# Side-chain chemistry at the interface of a cupin-binding minibinder

The target, a cupin type-2 domain-containing protein from Pseudomonadota, presents a site made mostly of β-strands, with hydrophobic side chains lying among charged ones. A binder must satisfy exposed backbone and cover nonpolar surface without stranding polar groups. Everything said here about structure and binding comes from computation rather than measurement.

Target sequence: MPGPGETSLAIYDFPPDTVMQNPTDVGQMIEELGGALPGLFECFEPDHPGMHTTPTIDYGILLQGELWLELDNGEQKLIRPGEIVIQRGTRHAWRNKSDQIARALFVMIGMKRD

Starting 85-residue minibinder: VRVYIIDENNKLHEEEIEIEDGQLVIPFVVEEEDDDDDDKHVKLVNVLTIEYDEDGNSLKLRVIQIEVDDDGNYKVLSRDTFYVQ

Predicted structure:
Amino acid sequence: MPGPGETSLAIYDFPPDTVMQNPTDVGQMIEELGGALPGLFECFEPDHPGMHTTPTIDYGILLQGELWLELDNGEQKLIRPGEIVIQRGTRHAWRNKSDQIARALFVMIGMKRD
Amino acid sequence: VRVYIIDENNKLHEEEIEIEDGQLVIPFVVEEEDDDDDDKHVKLVNVLTIEYDEDGNSLKLRVIQIEVDDDGNYKVLSRDTFYVQ
């Protein structure tokens, strides 16, 4: 995870949610996230797959496919290619309800403590 | 370009920001603080600039974090540039 004021960029390919229902595949993805961005997998909720909260400001830019942004209040919003989502440490999940790979770019900035 | 902003109450807000000169510029106020002095308020602002190439196949992203006071004075806290294809 980026430290306060540090910026990290990551690009993720999200397989369809139906592909991710296999526990072995989910475990492998979580291991990759933990290796690529230390501290990230600890932000995921074990009882609510996909739901996570990071101490970061996130800019999510959808590059390909489609993703649904799931929020804490139950709202889900379809995000299309070229669209941008900005979050400040809020609880959310990304859901791929399509049958195609979705590719998104994330710029993550560590939040300052005070 | 459609931009969705999630507030601290987890509510989604939509904005439309136009690309000008091949660039999309998105200022985002991260935090506002009152200084101990009554005369000063400071804002922590992220400015994301996305530059699109003519074919749309690549992106240049610049992330600037600044601290801005009431008079418009600012201090650059960090600057990062990323190239994505």

The binder's first strand pairs with the backbone of target Ile84 and Ile86, while its other strands cover neighbouring surface. Each mutant is compared with its parent, the best design so far. Residues belong to the binder unless assigned to the target.

## 1. Val3Met/Asn46Met/Leu61Met/Asp80Asn

Val3 rests on target Ile84 and Ile86, Asn46 grazes the site, Leu61 meets target Leu105, and Asp80 hydrogen-bonds to target Thr7. The mutant is a weaker predicted hit than the parent. Met61 reaches further, to target Ile61 and Val107, but the hydrogen bonds to target Thr7, Arg88 and Arg91 disappear. No single swap can be blamed.

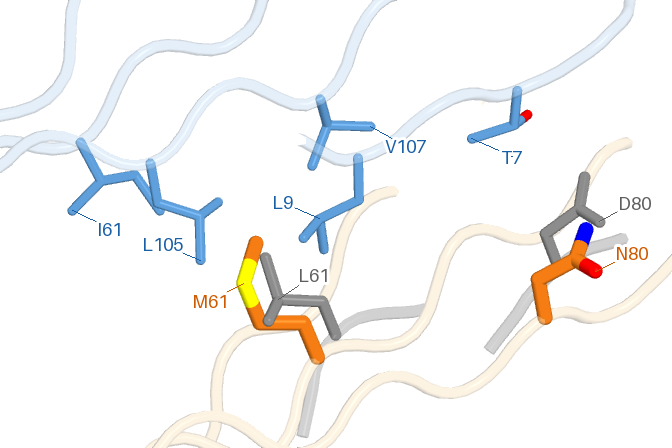
Leu61Met and Asp80Asn near target Thr7, Ile61 and Leu105, with old side chains gray, new ones orange and target residues blue. Dashes in these pictures mark polar contacts in a single prediction; the discussion ignores those that don't recur across predictions.

## 2. Asn10Lys/Leu48Asp/Asp80Tyr/Val84Ile

Asn10 bonds to the backbone of target Arg91, Leu48 lies against target Tyr59, Asp80 bonds to target Thr7, and Val84 touches target Leu9 and Leu105. Following these swaps, the target is predicted to be bound less well. Lys10 forms a salt bridge with target Asp72, and Asp48 hydrogen-bonds to target Tyr59. These gains may not repay placing a carboxylate on a largely nonpolar face.

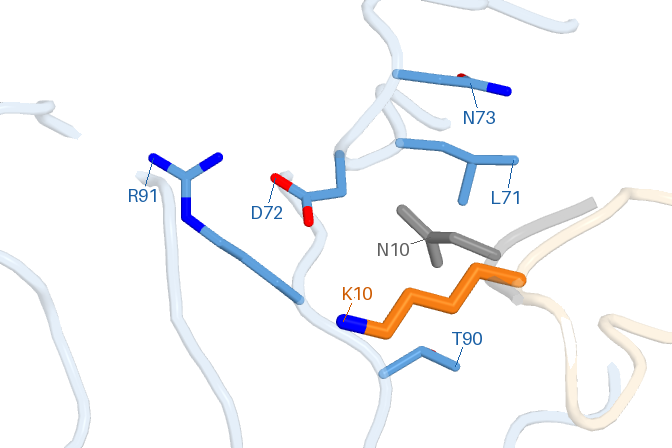
Asn10Lys beside target Leu71, Asp72 and Arg91.

## 3. Ile26Glu

Ile26, in the third strand, contacts target Ile84. In the model, the binder bearing Ile26Glu holds the target less well than the parent. Glu26 finds no stable partner, suggesting that a charged group cannot replace this hydrophobic contact.

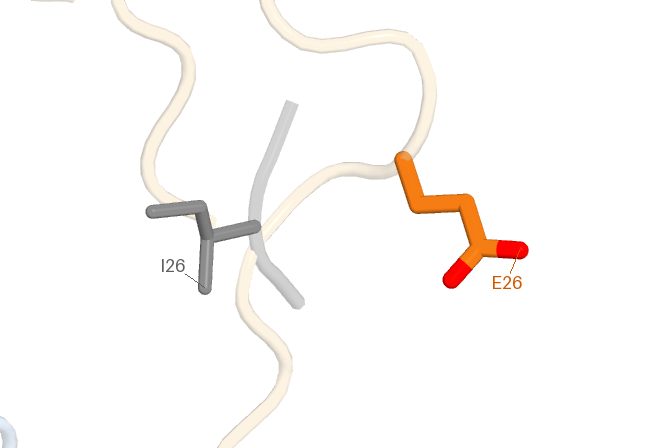
Ile26Glu, with the old binder overlaid on the new pose and no target residue near enough to draw.

## 4. Val47Thr

Val47, in the fourth strand, has no lasting contact with the target. Against the parent, predicted binding is equivalent. Thr47 only brushes target Tyr59, so this similarly shaped side chain probably matters little. The swap is not kept.

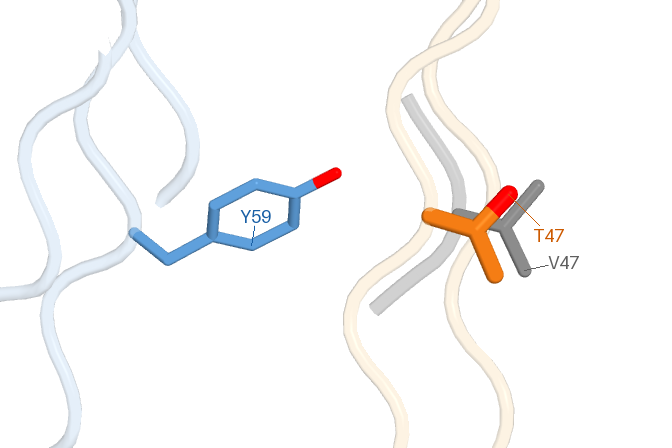
Val47Thr near target Tyr59.

## 5. Ile50Lys

Ile50 sits against target Ile61. Given Ile50Lys, the mutant is expected to fall short of the parent. Lysine still touches that isoleucine, but its charge gains no partner and is probably costly to desolvate.

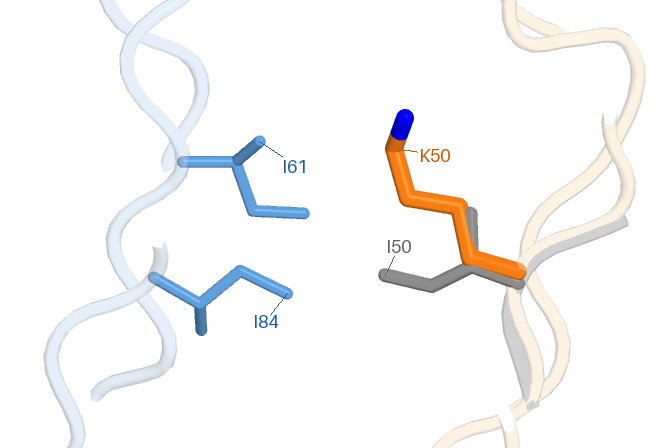
Ile50Lys with target Ile61 and Ile84.

## 6. Asn10Asp/Ile26Thr/Val29Ser/Leu48Ile

Asn10 adjoins target Asp72, Ile26 and Leu48 cover target Ile84 and Tyr59 respectively, and the Val29 backbone bonds to target Arg88. The model suggests that these swaps greatly hinder recognition. Asp10 brings like charge close to target Asp72, Thr26 leaves target Ile84, and Ser29 loses its bond. Repulsion and lost packing plausibly add together.

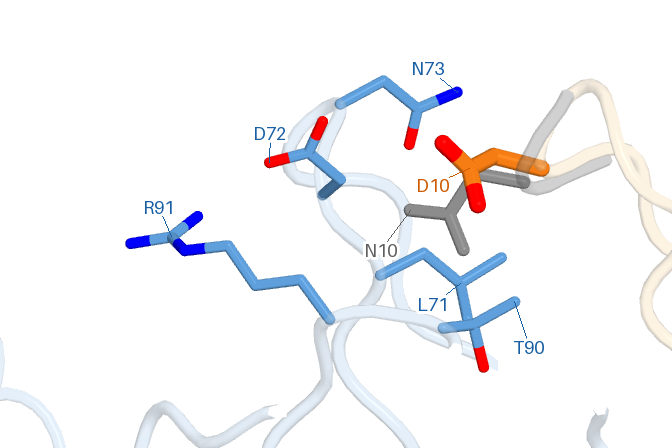
Asn10Asp near target Asp72 and Arg91.

## 7. Tyr4Phe

Tyr4, on the pairing strand, lies across target Lys77, Ile79, Glu83 and Val85 and hydrogen-bonds to that glutamate. The mutant is a comparable hit in the prediction and is not kept. Phe4 preserves the packing and backbone pairing, so the hydroxyl appears dispensable.

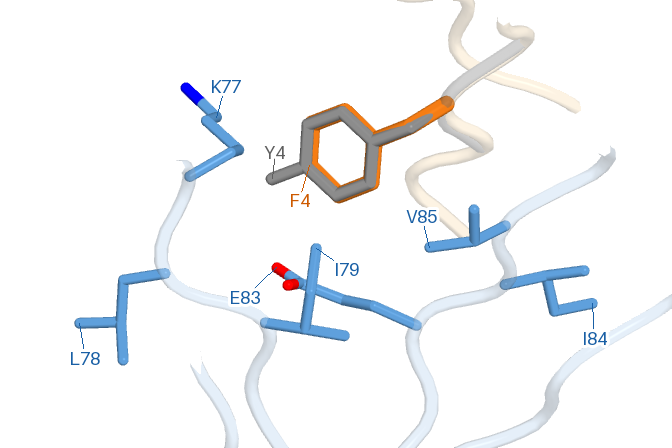
Tyr4Phe against target Lys77, Ile79, Glu83 and Val85.

## 8. Tyr4Glu/Glu8Tyr/Val30Asp/Leu77Met

Tyr4 covers the same patch, Glu8 skims target Arg88, Val30 touches target Ile57, and Leu77 has no regular partner. After these swaps, the target is predicted to be bound more weakly. Glu4 and Asp30 form salt bridges with target Lys77 and Arg88, but give up packing on target Ile79 and Ile57. Exposed ion pairs may be poor compensation for nonpolar contact.

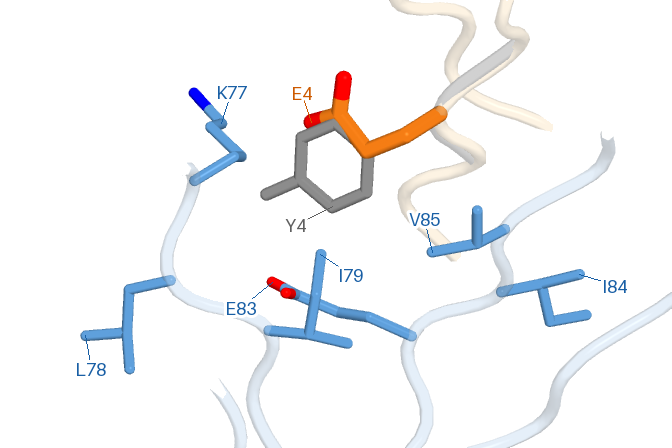
Tyr4Glu beside target Lys77, Ile79 and Val85.

## 9. Val30Glu

Besides touching target Ile57, Val30 bonds through its backbone to target Arg88. The binder bearing Val30Glu is modelled to hold the target as well as the parent. Glu30 keeps the isoleucine contact and bonds instead to the backbone of target Lys112, perhaps an even exchange. Valine stays.

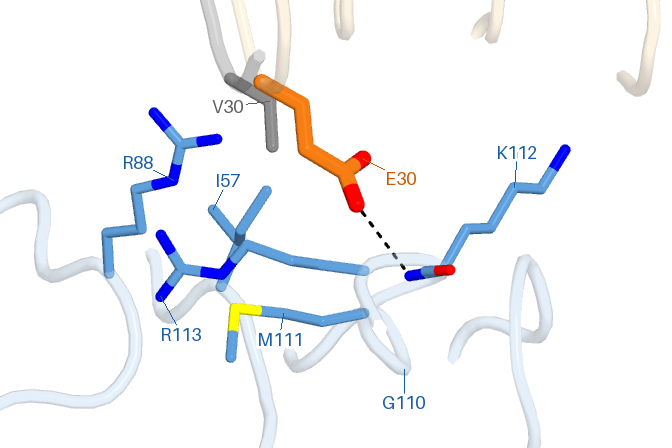
Val30Glu among target Ile57, Arg88 and Lys112.

## 10. Arg2Lys/Ile6Val/Glu8Asn/Asp80Asn

Arg2 contacts target Glu83, Ile6 nestles among target Leu69, Leu71, Gln87 and Thr90, Glu8 skims target Arg88, and Asp80 bonds to target Thr7. Mutant and parent are equivalent in computed binding, and the parent stays. The contact with target Leu69 and the bond to target Thr7 go, but strand pairing survives. Neither lost interaction seems essential.

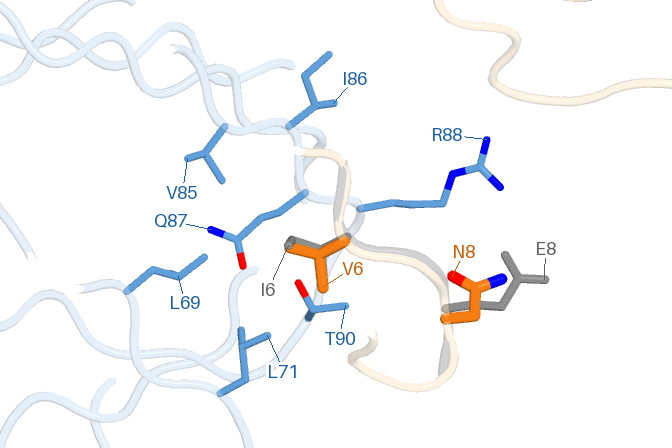
Ile6Val and Glu8Asn near target Leu69, Leu71 and Arg88.

## 11. Gln65Val

Gln65, in the fifth strand, hydrogen-bonds to the backbone of target Gly5. Given Gln65Val, the mutant is expected to surpass the parent, and it becomes the new parent. Val65 contacts target Gly5 and Ile109, while Ile26 gains packing and a backbone bond with target Tyr59. A compact, β-branched residue probably lets the sheet settle more snugly.

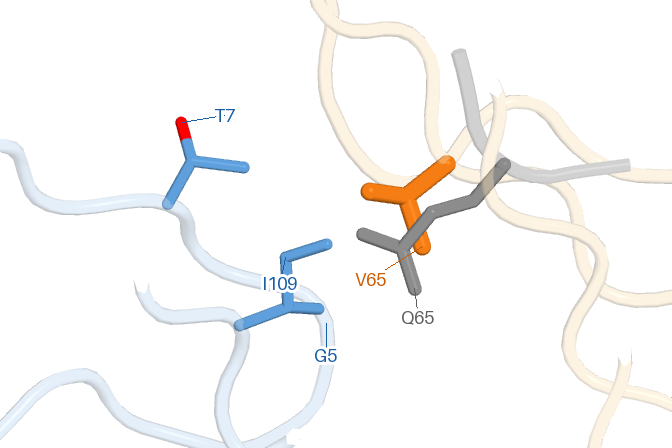
Gln65Val with target Gly5, Thr7 and Ile109.

## 12. Val3Leu/Tyr4Ile/Val47Tyr/Leu77Tyr

Val3 and Tyr4 pack along the paired target strand, Val47 brushes target Tyr59, and Leu77 now touches target Gly5. The model suggests that recognition is severely impaired. Ile4 keeps the backbone pairing but packs only against target Val85, and Ile26 loses target Tyr59. Removing the ring is a likely contributor, although it is not tested alone.

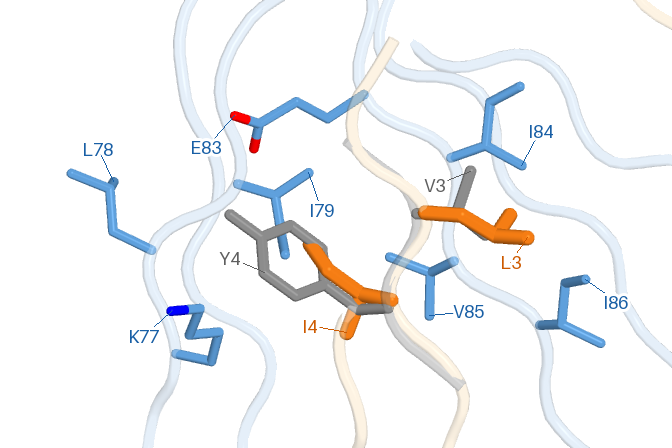
Tyr4Ile and Val3Leu along target Ile84, Val85 and Ile86.

## 13. Asn10Glu/Val30Lys/Glu67Asn/Phe82Leu

Asn10 bonds to the backbone of target Asp72 and Arg91, Val30 touches target Ile57 and Arg88, Glu67 pairs with target Lys112, and Phe82 meets target Leu9. This mutant is a weaker predicted hit. Glu10 keeps the bonds, but Asn67 loses the salt bridge and Ile26 its bond to target Tyr59. Either loss could contribute, as could the smaller residue at 82.

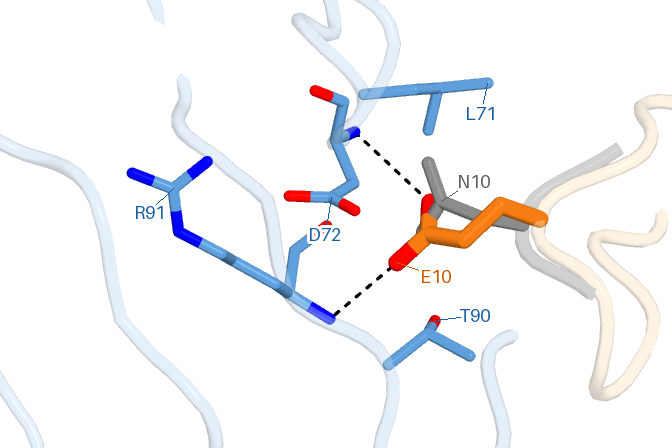
Asn10Glu beside target Asp72, Thr90 and Arg91.

## 14. Asn10Gly

Along with its hydrogen bonds, Asn10 packs against target Leu71 and Asp72. Following Asn10Gly, the target should be bound as well as before, according to the model. Gly10 makes only glancing contact, while Leu12 now reaches target Leu71. The asparagine's bonds apparently add little, though the parent is retained.

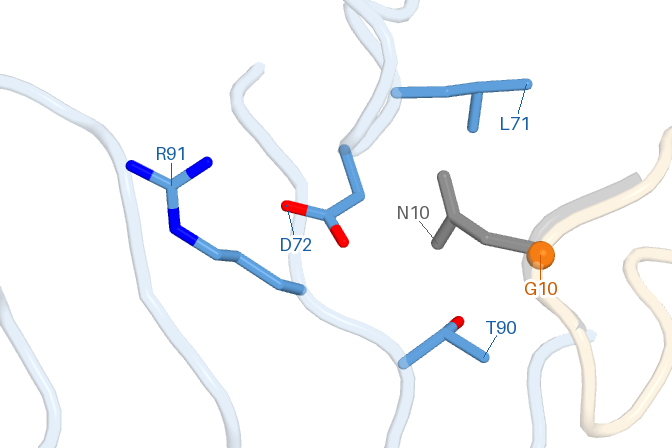
Asn10Gly near target Leu71 and Thr90.

## 15. Val30Glu

In the Val65 parent, Val30 lies against target Ile57 and Arg88. The binder bearing Val30Glu is now predicted to hold the target less well. Glu30 touches only the isoleucine, without its earlier bond to target Lys112, and Ile26 loses its bond to target Tyr59. Tolerance of a swap thus seems to depend on the surrounding interface.

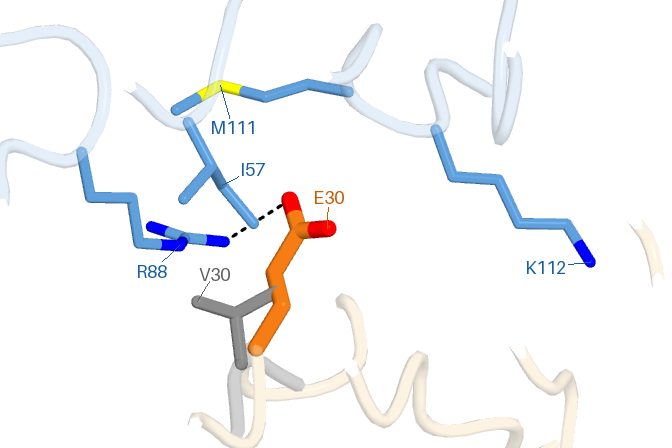
Val30Glu with target Ile57, Arg88 and Lys112.

## 16. Asn10Val

Asn10 still bonds to the backbone of target Asp72 and Arg91. Against the parent, computed binding is equivalent, and the swap is not kept. Val10 leans on target Leu71 and Thr90, again implying that those bonds are optional.

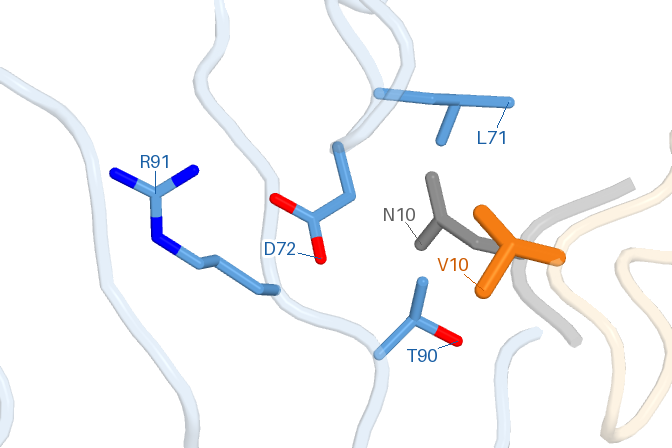
Asn10Val against target Leu71 and Thr90.

## 17. Tyr4Phe/Asn10Gly/Asn46Ser/Phe82Trp

Tyr4 and Asn10 have their familiar contacts, Asn46 touches target Ile109 and bonds through its backbone to target Tyr59, and Phe82 meets target Leu9. Given these swaps, the mutant is expected to outdo the parent, which it replaces. Ser46 adds a side-chain bond to target Tyr59, and Trp82 spreads across target Thr7, Ser8, Leu9 and Val107. Since Tyr4Phe and Asn10Gly were each neutral alone, the gain probably comes from Ser46, Trp82 or both.

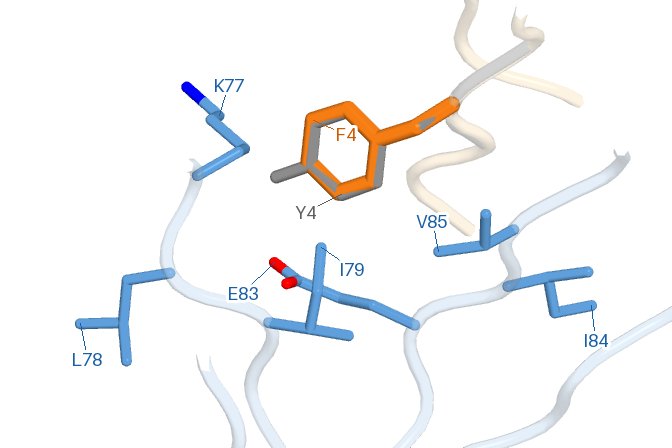
Tyr4Phe over target Lys77, Ile79, Glu83 and Val85.

## 18. Gly10Pro/Val29Ile/Leu44Ala/Val65Leu

Gly10 grazes target Leu71 and Val29 target Arg88, while Leu44 covers target Ile57 and Val65 target Ile109. The model suggests that these swaps hinder recognition. Pro10 gains contacts, but Ala44 and Leu65 lose their hydrophobic partners, and Ile26 its bond to target Tyr59. These losses probably outweigh the gain.

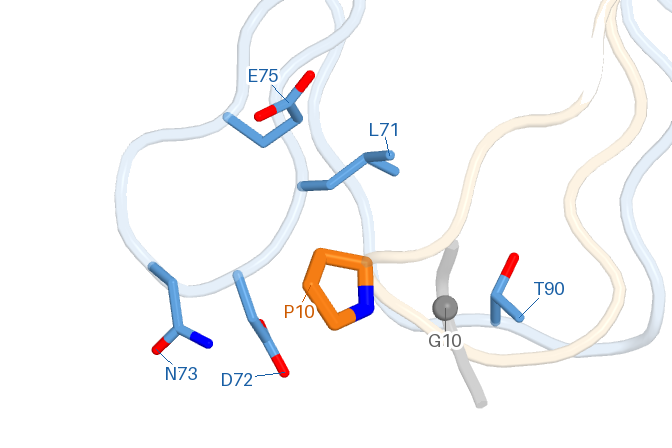
Gly10Pro near target Leu71, Asp72 and Glu75.

## The final design and what the site favors

The best design is mutant 17, carrying Tyr4Phe/Asn10Gly/Asn46Ser/Gln65Val/Phe82Trp. Its predicted binding is far better than that of the start, and its interface is modelled with confidence.

Final sequence: VRVFIIDENGKLHEEEIEIEDGQLVIPFVVEEEDDDDDDKHVKLVSVLTIEYDEDGNSLKLRVIVIEVDDDGNYKVLSRDTWYVQ

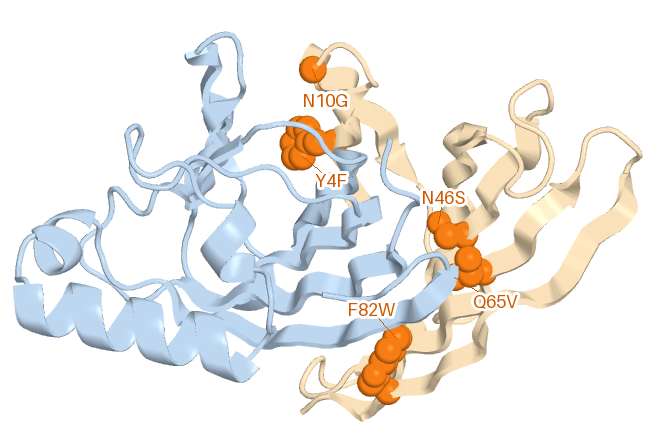
The final complex, with the target pale blue, the binder pale orange and side chains differing from the start as orange spheres.

The predictions favor a first strand paired with target Ile84 and Ile86, carrying an aromatic ring at position 4 and a branched aliphatic residue at 6. They favor hydrophobic residues at 26 and 50 against target Ile84 and Ile61, and valine at 65 against target Ile109. Serine at 46, bonded to target Tyr59, and tryptophan at 82, over target Leu9 and Val107, are supported only in combination.

Position 10 accepts glycine or valine, whereas charged residues and proline there appear only in mutants predicted to bind less well. The predictions argue against charges at 26 and 50, against glutamate at 30 once Val65 is present, and, more tentatively, against trading the ring at 4 or other nonpolar packing for salt bridges.